# Fitting a helical minibinder to an oily surface

The chemical problem at this site is how to cover a broad patch of aliphatic and aromatic side chains while also suiting the polar and positively charged groups around it. The target is a permuted papain-like amidase of the YaeF/YiiX (C92) family from Bacillales, and the binder is a 78-residue helical miniprotein. Every structure and outcome here is computed; none is measured.

Target sequence: MRMRRGDVVFVQGKGIISQIIRYFDEGKFSHCAIVASHDEVIEADYNTRVALRRFREDKYNIIEVIDLGLTWDQRSSVYESAMGHIGKRYDYVQLLWYMIRKVFRFEGHNRLNNPKHMICSELVFIVLDEIGVLDDLEIRERFFRGIDLTPNELYDLVCYVAKCKPSKNPDEIKI

Starting binder: ERLARLADRLRQLIRRSPVSSRERRRLAMLMRLLHFILRQYLDDDDGDEEYERALFRLAEDLRRRIRRLVRRERRARQ

Backbone model:
Amino acid sequence: MRMRRGDVVFVQGKGIISQIIRYFDEGKFSHCAIVASHDEVIEADYNTRVALRRFREDKYNIIEVIDLGLTWDQRSSVYESAMGHIGKRYDYVQLLWYMIRKVFRFEGHNRLNNPKHMICSELVFIVLDEIGVLDDLEIRERFFRGIDLTPNELYDLVCYVAKCKPSKNPDEIKI
Amino acid sequence: ERLARLADRLRQLIRRSPVSSRERRRLAMLMRLLHFILRQYLDDDDGDEEYERALFRLAEDLRRRIRRLVRRERRARQ
């Protein structure tokens, strides 16, 4: 599997928390991260703090890497932005909020959000927003929830941003 | 401590509630997540009172929503 600094990776975990997340979020992914290198990611994961980690393919049932078509400078900016969040605690409040929202089927923003803490999708969104790739008006209108996006809702955003790069190689690759 | 007592009250409220089997399963899964979160929080408590207050407020919001659901189900049975 090929990953480059600045890509976004979406995964389906194997544990019970992954199953609960997917059950309520109604999607195939339970976690996402910023790619740091061919074998490393920066991630906000439960049980630990935001960190740079070796990416272990054997931890996951499904792995999908999304290439946003970033320039080398943008990829460096993504890495630097993500590294700036190292050490932040996992945002269990946001996770619980997502599940309450899904169980009781209401809409709204989590007003208890604390910027000192992050969940996986929040990290990815904030990093992409900080480097300016989400500045398109249509993106902002369609995905206005921002940091309140679940992993699968964020997957839809990232795929929308990379719309000229489907799961296959883009048509722009020359013969 | 306070969060643990609230979680215990929530578990008992769900167990006694006259909700459908589907709703009971959904609430049970939510309670599994809450207990997991409380365990993780207690193992890595950095003394962040603002974060603890946010967890407590969210657990209280959950309790209110469950109470409303239970009241609704009781009226439907009358």
């Amino acid at each position: 599997m090929r990953m480059r600094r600045g890509d976004v990776v979406f995964v389906q975990g194997k544990g019970i928390i992954s199953q609960i997340i997917r059950y309520f979020d109604e999607g195939k992914f339970s976690h996402c991260a910023i790619v740091a290198s061919h074998d490393e990611v920066i991630e906000a994961d439960y049980n630990t703090r935001v960190a740079l980690r070796r990416f272990r393919e054997d931890k996951y049932n499904i792995i999908e890497v999304i290439d946003l078509g970033l320039t080398w400078d943008q990829r460096s900016s993504v890495y630097e932005s993500a590294m700036g969040h190292i050490g932040k605690r996992y945002d269990y409040v946001q996770l619980l909020w997502y599940m309450i929202r899904k169980v009781f089927r209401f809409e709204g923003h989590n007003r208890l959000n604390n910027p000192k803490h992050m969940i996986c999708s929040e990290l990815v969104f904030i990093v992409l927003d900080e480097i300016g790739v989400l500045d398109d008006l249509e993106i902002r209108e369609r995905f206005f929830r921002g940091i309140d996006l679940t992993p699968n809702e964020l997957y839809d955003l990232v795929c929308y941003v990379a719309k000229c790069k489907p799961s296959k190689n883009p048509d722009e690759i020359k013969i | 401590e306070r969060l643990a007592r609230l979680a215990d009250r929530l578990r008992q409220l769900i167990r006694r509630s006259p909700v459908s089997s589907r709703e009971r399963r959904r609430l049970a899964m939510l309670m599994r997540l809450l207990h997991f979160i409380l365990r993780q929080y207690l193992d890595d408590d950095d003394g962040d009172e603002e974060y603890e207050r946010a967890l407590f407020r969210l657990a209280e919001d959950l309790r209110r929503r469950i109470r409303r659901l239970v009241r609704r189900e009781r009226r439907a049975r009358q």

Each variant is built on, and compared with, the best design so far, called the parent sequence.

## 1. M29I, F36W and R65K

Q: On binder helix 2, M29 touches target I20, Y23 and F24, and F36 touches target I17 and Y46. On helix 3, R65 meets target F104 and F106. Do M29I, F36W and R65K make the binder stick better?

A: Yes, predicted binding improves, and all three are carried forward. The old contacts persist, while W36 adds target Y92 and K65 adds target I100. The larger ring plausibly covers more aromatic surface, although no replacement can be credited alone.

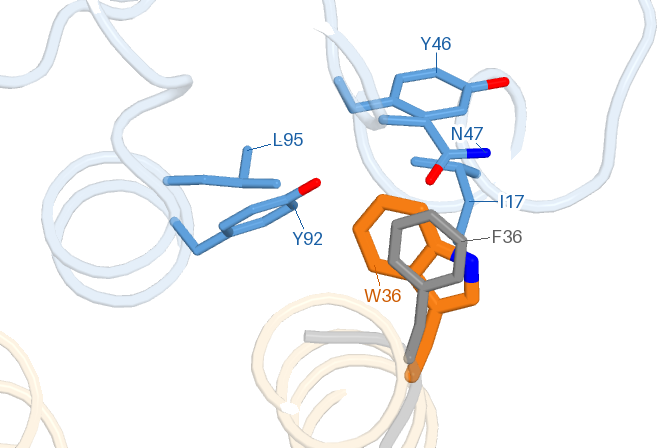
F36W is shown with the old side chain gray, the new one orange, and target I17, Y46, N47, Y92 and L95 blue. Dashes in these pictures mark polar contacts in a single prediction; the discussion ignores those that don't recur across predictions.

## 2. I29V and K65E

Q: Binder I29 rests on target I20, Y23 and F24, and binder K65 on target I100, F104 and F106. Do I29V and K65E weaken binding?

A: Yes, in the prediction they do. V29 keeps the same partners, but E65 no longer reaches target I100. Either the smaller side chains or the charge reversal could be responsible.

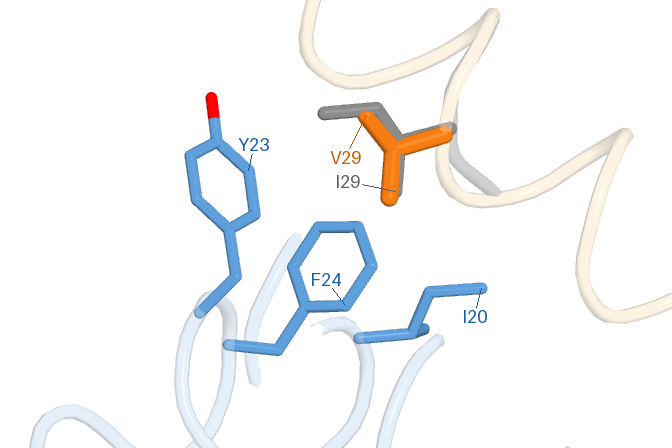
I29V appears beside target I20, Y23 and F24.

## 3. Q12R, I37V and Q40K

Q: Binder Q12, on helix 1, has no lasting target contact. On helix 2, I37 touches target Y92 and L96, and Q40 touches target Y92. Which way do Q12R, I37V and Q40K shift affinity?

A: Sharply downward, by prediction. The variant has no reliable modelled placement on the target, so contacts cannot show which replacement, or which combination, is responsible.

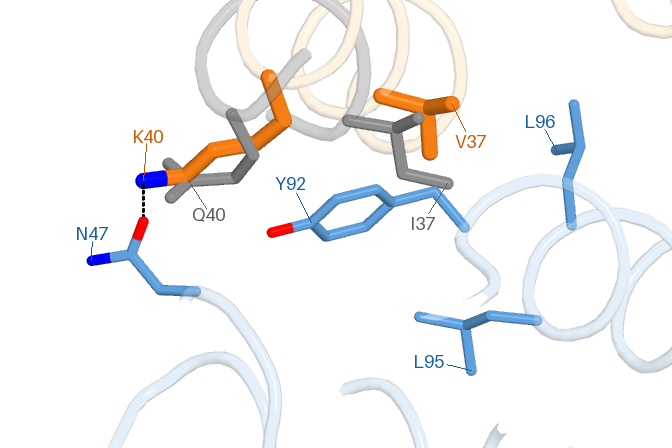
Q40K and I37V are drawn with target N47, Y92, L95 and L96.

## 4. Q40K and Y41V

Q: Late in binder helix 2, Q40 lies against target Y92, while Y41 touches target R89 and shares a backbone hydrogen bond with it. Do Q40K and Y41V help or hurt?

A: They help predicted binding, and both join the parent sequence. K40 keeps target Y92 and hydrogen-bonds to target N47. V41 also meets target Y92, while binder positions 41 and 44 lose contacts with target R89. The new interactions may outweigh those lost.

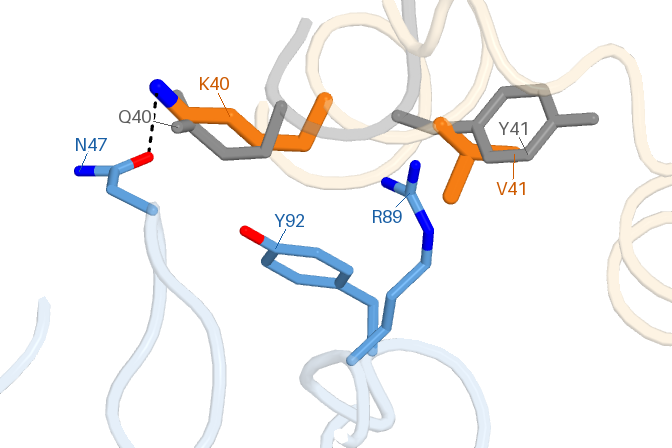
Q40K and Y41V appear with target N47, R89 and Y92.

## 5. W36Y

Q: Binder W36 contacts target I17, Y46 and Y92. Would passing over W36Y mean missing a better binder?

A: No, it is predicted to bind about the same, and W36 stays. Y36 retains only target I17, while binder L33 gains target L96. The extra reach of tryptophan therefore seems dispensable.

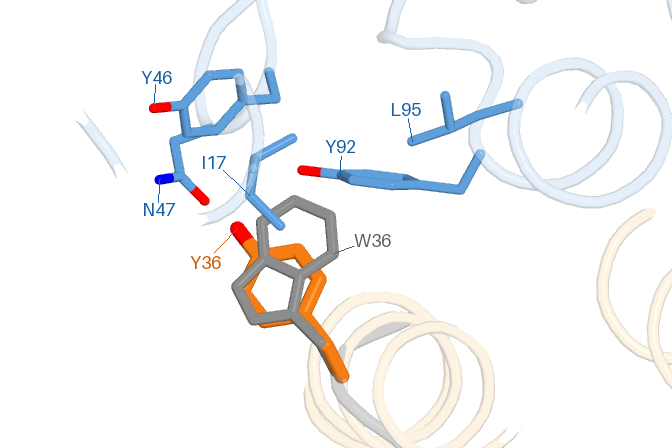
W36Y is shown among target I17, Y46, N47, Y92 and L95.

## 6. I37Y and L58K

Q: Binder I37 touches target Y92 and L96. Binder L58, on helix 3, nestles among target V93, L96, W97, I100 and L112. Do I37Y and L58K tighten binding?

A: No, predicted binding is far worse, and no dependable bound arrangement emerges. Burying a lysine charge in oily surroundings is probably costly, and tyrosine may crowd position 37, but the two effects cannot be separated.

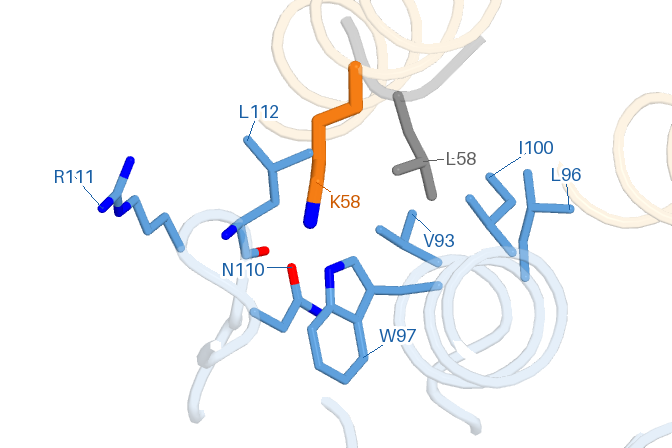
L58K, laid onto the earlier design's pose, is shown with target residues including V93, L96, W97, I100 and L112.

## 7. I29Y and L30V

Q: Binder I29 covers target I20, Y23 and F24, and its neighbour L30 covers target M99, I100 and V103. Do I29Y and L30V weaken binding?

A: Yes, modelled binding weakens greatly. Y29 loses target I20, and V30 trades all three of leucine's partners for target F24. A bulky ring beside a shortened side chain probably seats helix 2 poorly across these two patches.

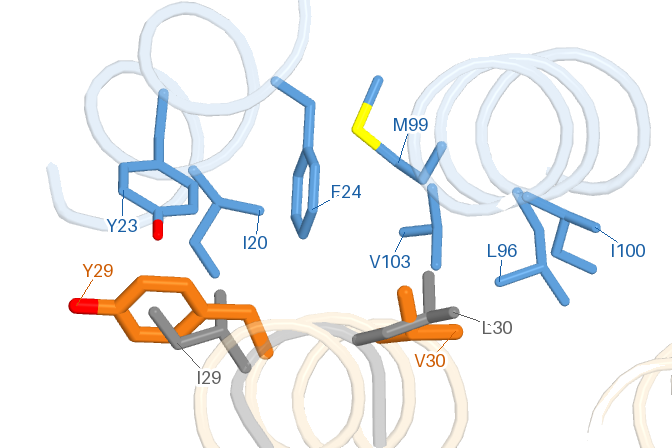
L30V and I29Y appear with target I20, Y23, F24, L96, M99, I100 and V103.

## 8. I29V and I37M

Q: Binder I29 sits against target I20, Y23 and F24, and binder I37 against target Y92 and L96. In which direction do I29V and I37M move affinity?

A: Downward; affinity is expected to drop. Both positions keep their partners, so their contacts do not explain the loss. Both variants containing I29V fare worse, hinting that isoleucine's extra carbon matters, though neither isolates it.

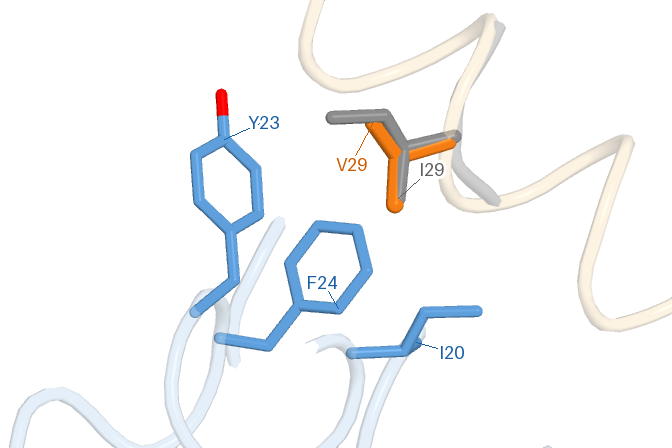
I29V is drawn against target I20, Y23 and F24.

## 9. R26W

Q: On binder helix 2, R26 touches target Y23 and hydrogen-bonds to the backbone of target K102 and V103, near the like charge of target R105. Does R26W help or hurt?

A: It hurts predicted binding badly, leaving no trustworthy model of the complex. Tryptophan removes a possible repulsion, but its rigid ring probably cannot stand in for arginine's flexible stem and polar tip.

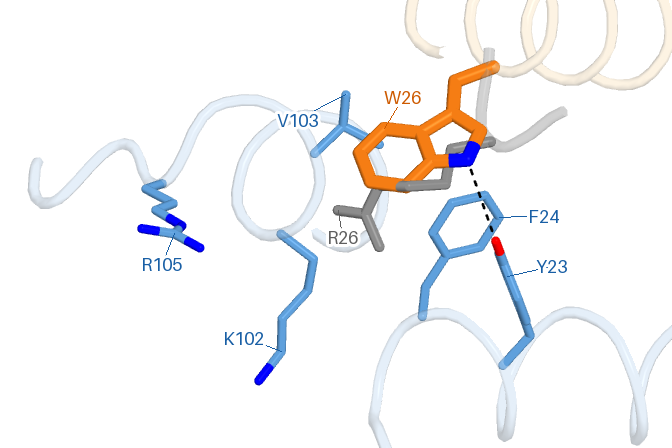
R26W is shown with target Y23, F24, K102, V103 and R105.

## 10. R25Y and L58V

Q: Binder R25, on helix 2, grazes target Y23, while binder L58 contacts target V93, L96, W97, I100 and L112. Would skipping R25Y and L58V mean missing a better binder?

A: No, computed binding is about level, and the parent sequence stands. Y25 settles against target Y23, while V58 keeps only target L96. A gain at one position may offset a loss at the other.

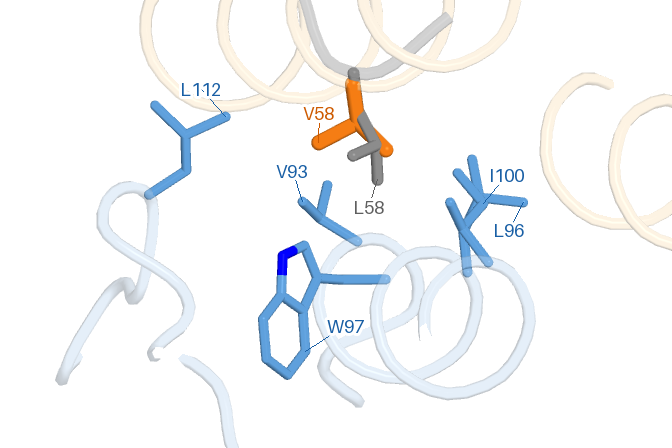
L58V appears among target V93, L96, W97, I100 and L112.

## 11. I37V and Y51E

Q: Binder I37 touches target Y92 and L96. Binder Y51, on helix 3, hydrogen-bonds to target D91 and the backbone of target Y92 and V93, and touches target V93, N114 and H117. Do I37V and Y51E make the binder stick better?

A: Yes, predicted binding improves, and both are kept. V37 holds the same partners, E51 retains only target H117, and binder L30 and L33 gain target F24 and L96, respectively. Helix 2 may sit better, or glutamate may suit the positive rim, but with so many contacts lost the cause is unclear.

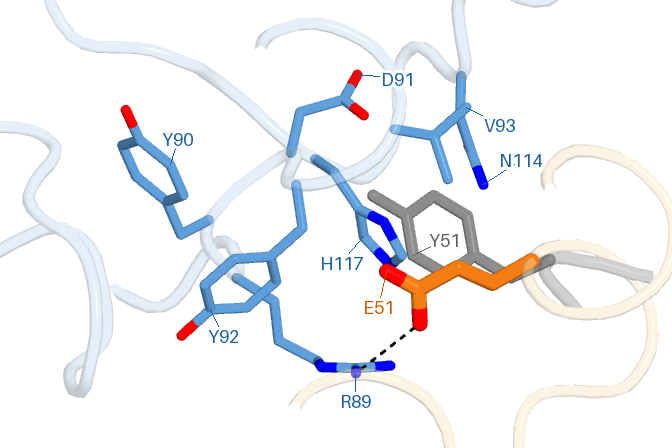
Y51E is drawn with target R89, Y90, D91, Y92, V93, N114 and H117.

## 12. K65V

Q: Binder K65 now lies along target F104 and F106. Does K65V weaken binding?

A: Yes, the predicted loss is large. V65 still touches both rings, although binder L30 loses target V103. The contacts explain little, but lysine's long stem and positive tip may suit these rings, and valine is less favorable in a helix.

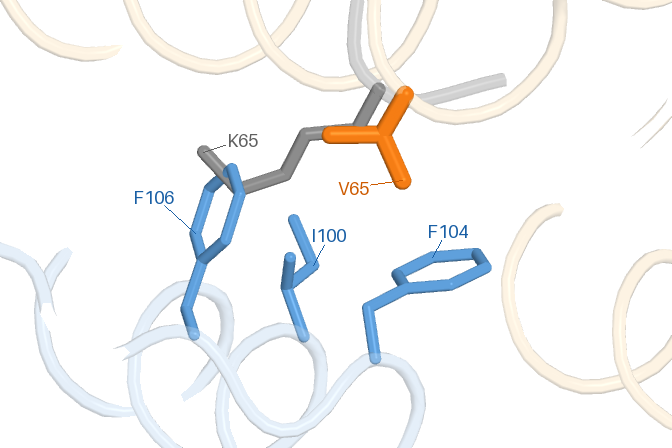
K65V is shown beside target I100, F104 and F106.

## 13. L33F, K40I and E51N

Q: In the middle of binder helix 2, L33 touches target I20, L96 and M99. Binder K40 hydrogen-bonds to target N47 and touches target Y92, and binder E51 meets target H117. Which way do L33F, K40I and E51N shift affinity?

A: Steeply downward, as modelled. F33 adds target L95, but I40 loses the hydrogen bond and N51 only brushes target V93 and H117. Binder L30 loses target F24 and V103, suggesting that the ring displaces its helix, though the other replacements may matter as much.

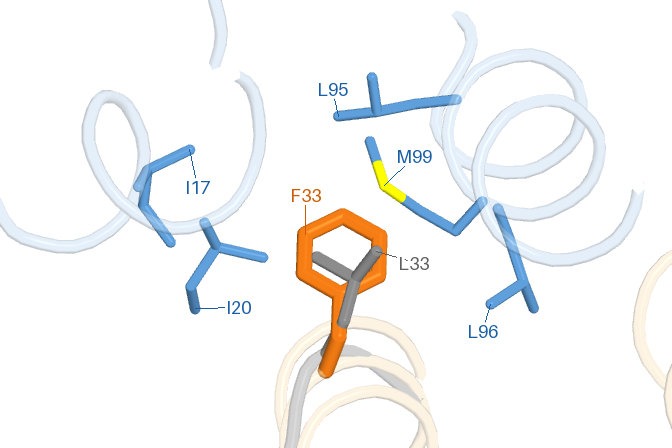
L33F appears among target I17, I20, L95, L96 and M99.

## 14. L10I

Q: Binder L10, on helix 1, makes no persistent contact with the target. Does L10I help or hurt?

A: It helps predicted binding and enters the parent sequence. I10 has no lasting target contact either, so the interface offers no explanation. An effect on the binder's own packing is possible.

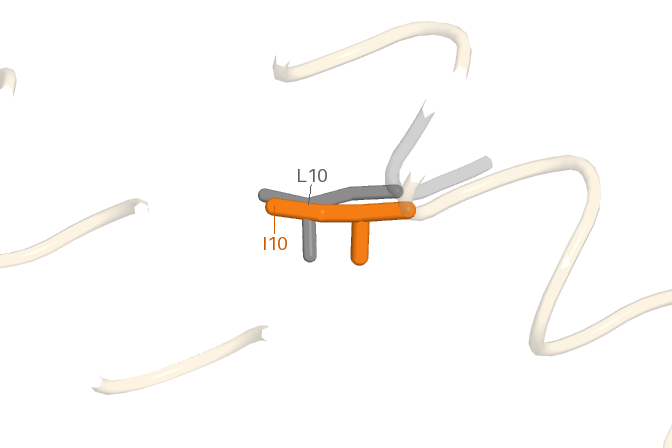
L10I is shown with no target residue near enough to draw.

## 15. L55E

Q: Binder L55, on helix 3, lightly brushes target V93 and L96. Would leaving out L55E mean missing a better binder?

A: No, predicted binding falls sharply. E55 presses against target L96, and binder R32 loses target I16. The likely cost is stripping water from a carboxylate beside a leucine that offers nothing polar in return.

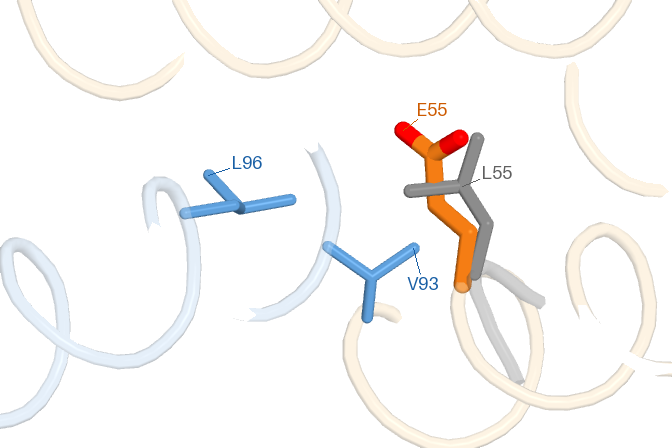
L55E is drawn next to target V93 and L96.

## 16. A59L

Q: Binder A59, on helix 3, has no sustained target contact. Does A59L make the binder hold on better?

A: Yes, computed binding improves, and the replacement is kept. L59 only skims target L96, but binder L55 gains target V93 and binder R57 gains target L112, while binder R26 loses its hydrogen bond to the backbone of target V103. Leucine may act indirectly by adjusting how helix 3 sits.

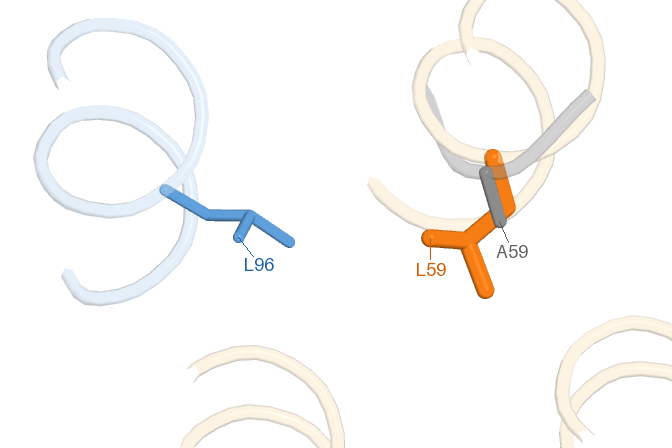
A59L is shown with target L96.

## The resulting design

Variant 16 is the best overall, carrying L10I, M29I, F36W, I37V, Q40K, Y41V, Y51E, A59L and R65K. It is predicted to bind far better than the starting binder, with a confidently modelled interface.

Final binder: ERLARLADRIRQLIRRSPVSSRERRRLAILMRLLHWVLRKVLDDDDGDEEEERALFRLLEDLRRKIRRLVRRERRARQ

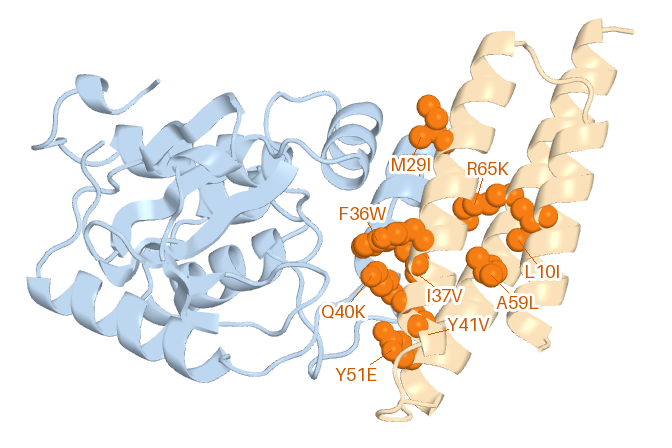
The final complex shows the target in pale blue, the binder in pale orange, and side chains that differ from the start as orange spheres.

## What this target wants from a binder

The predictions favor a centre of medium-sized aliphatic side chains. Binder I29, L30, L33 and V37 cover the surface from target I20 and F24 to target Y92, L96 and M99. Binder L55, L58 and L62 continue across target V93, W97, I100 and F104. At binder position 36, tryptophan and tyrosine serve about equally.

Around that centre, they favor long, positively charged side chains: binder R26 beside target Y23, binder K40 at target N47, and binder K65 along target F104 and F106. The binder's loop residues D44, D46 and D48, never varied here, pair with target R89. Binder I10 and L59 each improve predicted binding with little or no direct contact.

The predictions argue against tryptophan at binder position 26, glutamate at 55 and valine at 65. Aromatic rings at 29, 33 or 37, valine at 29 or 30, and lysine at 58 also look unfavorable, although each appears only alongside other replacements.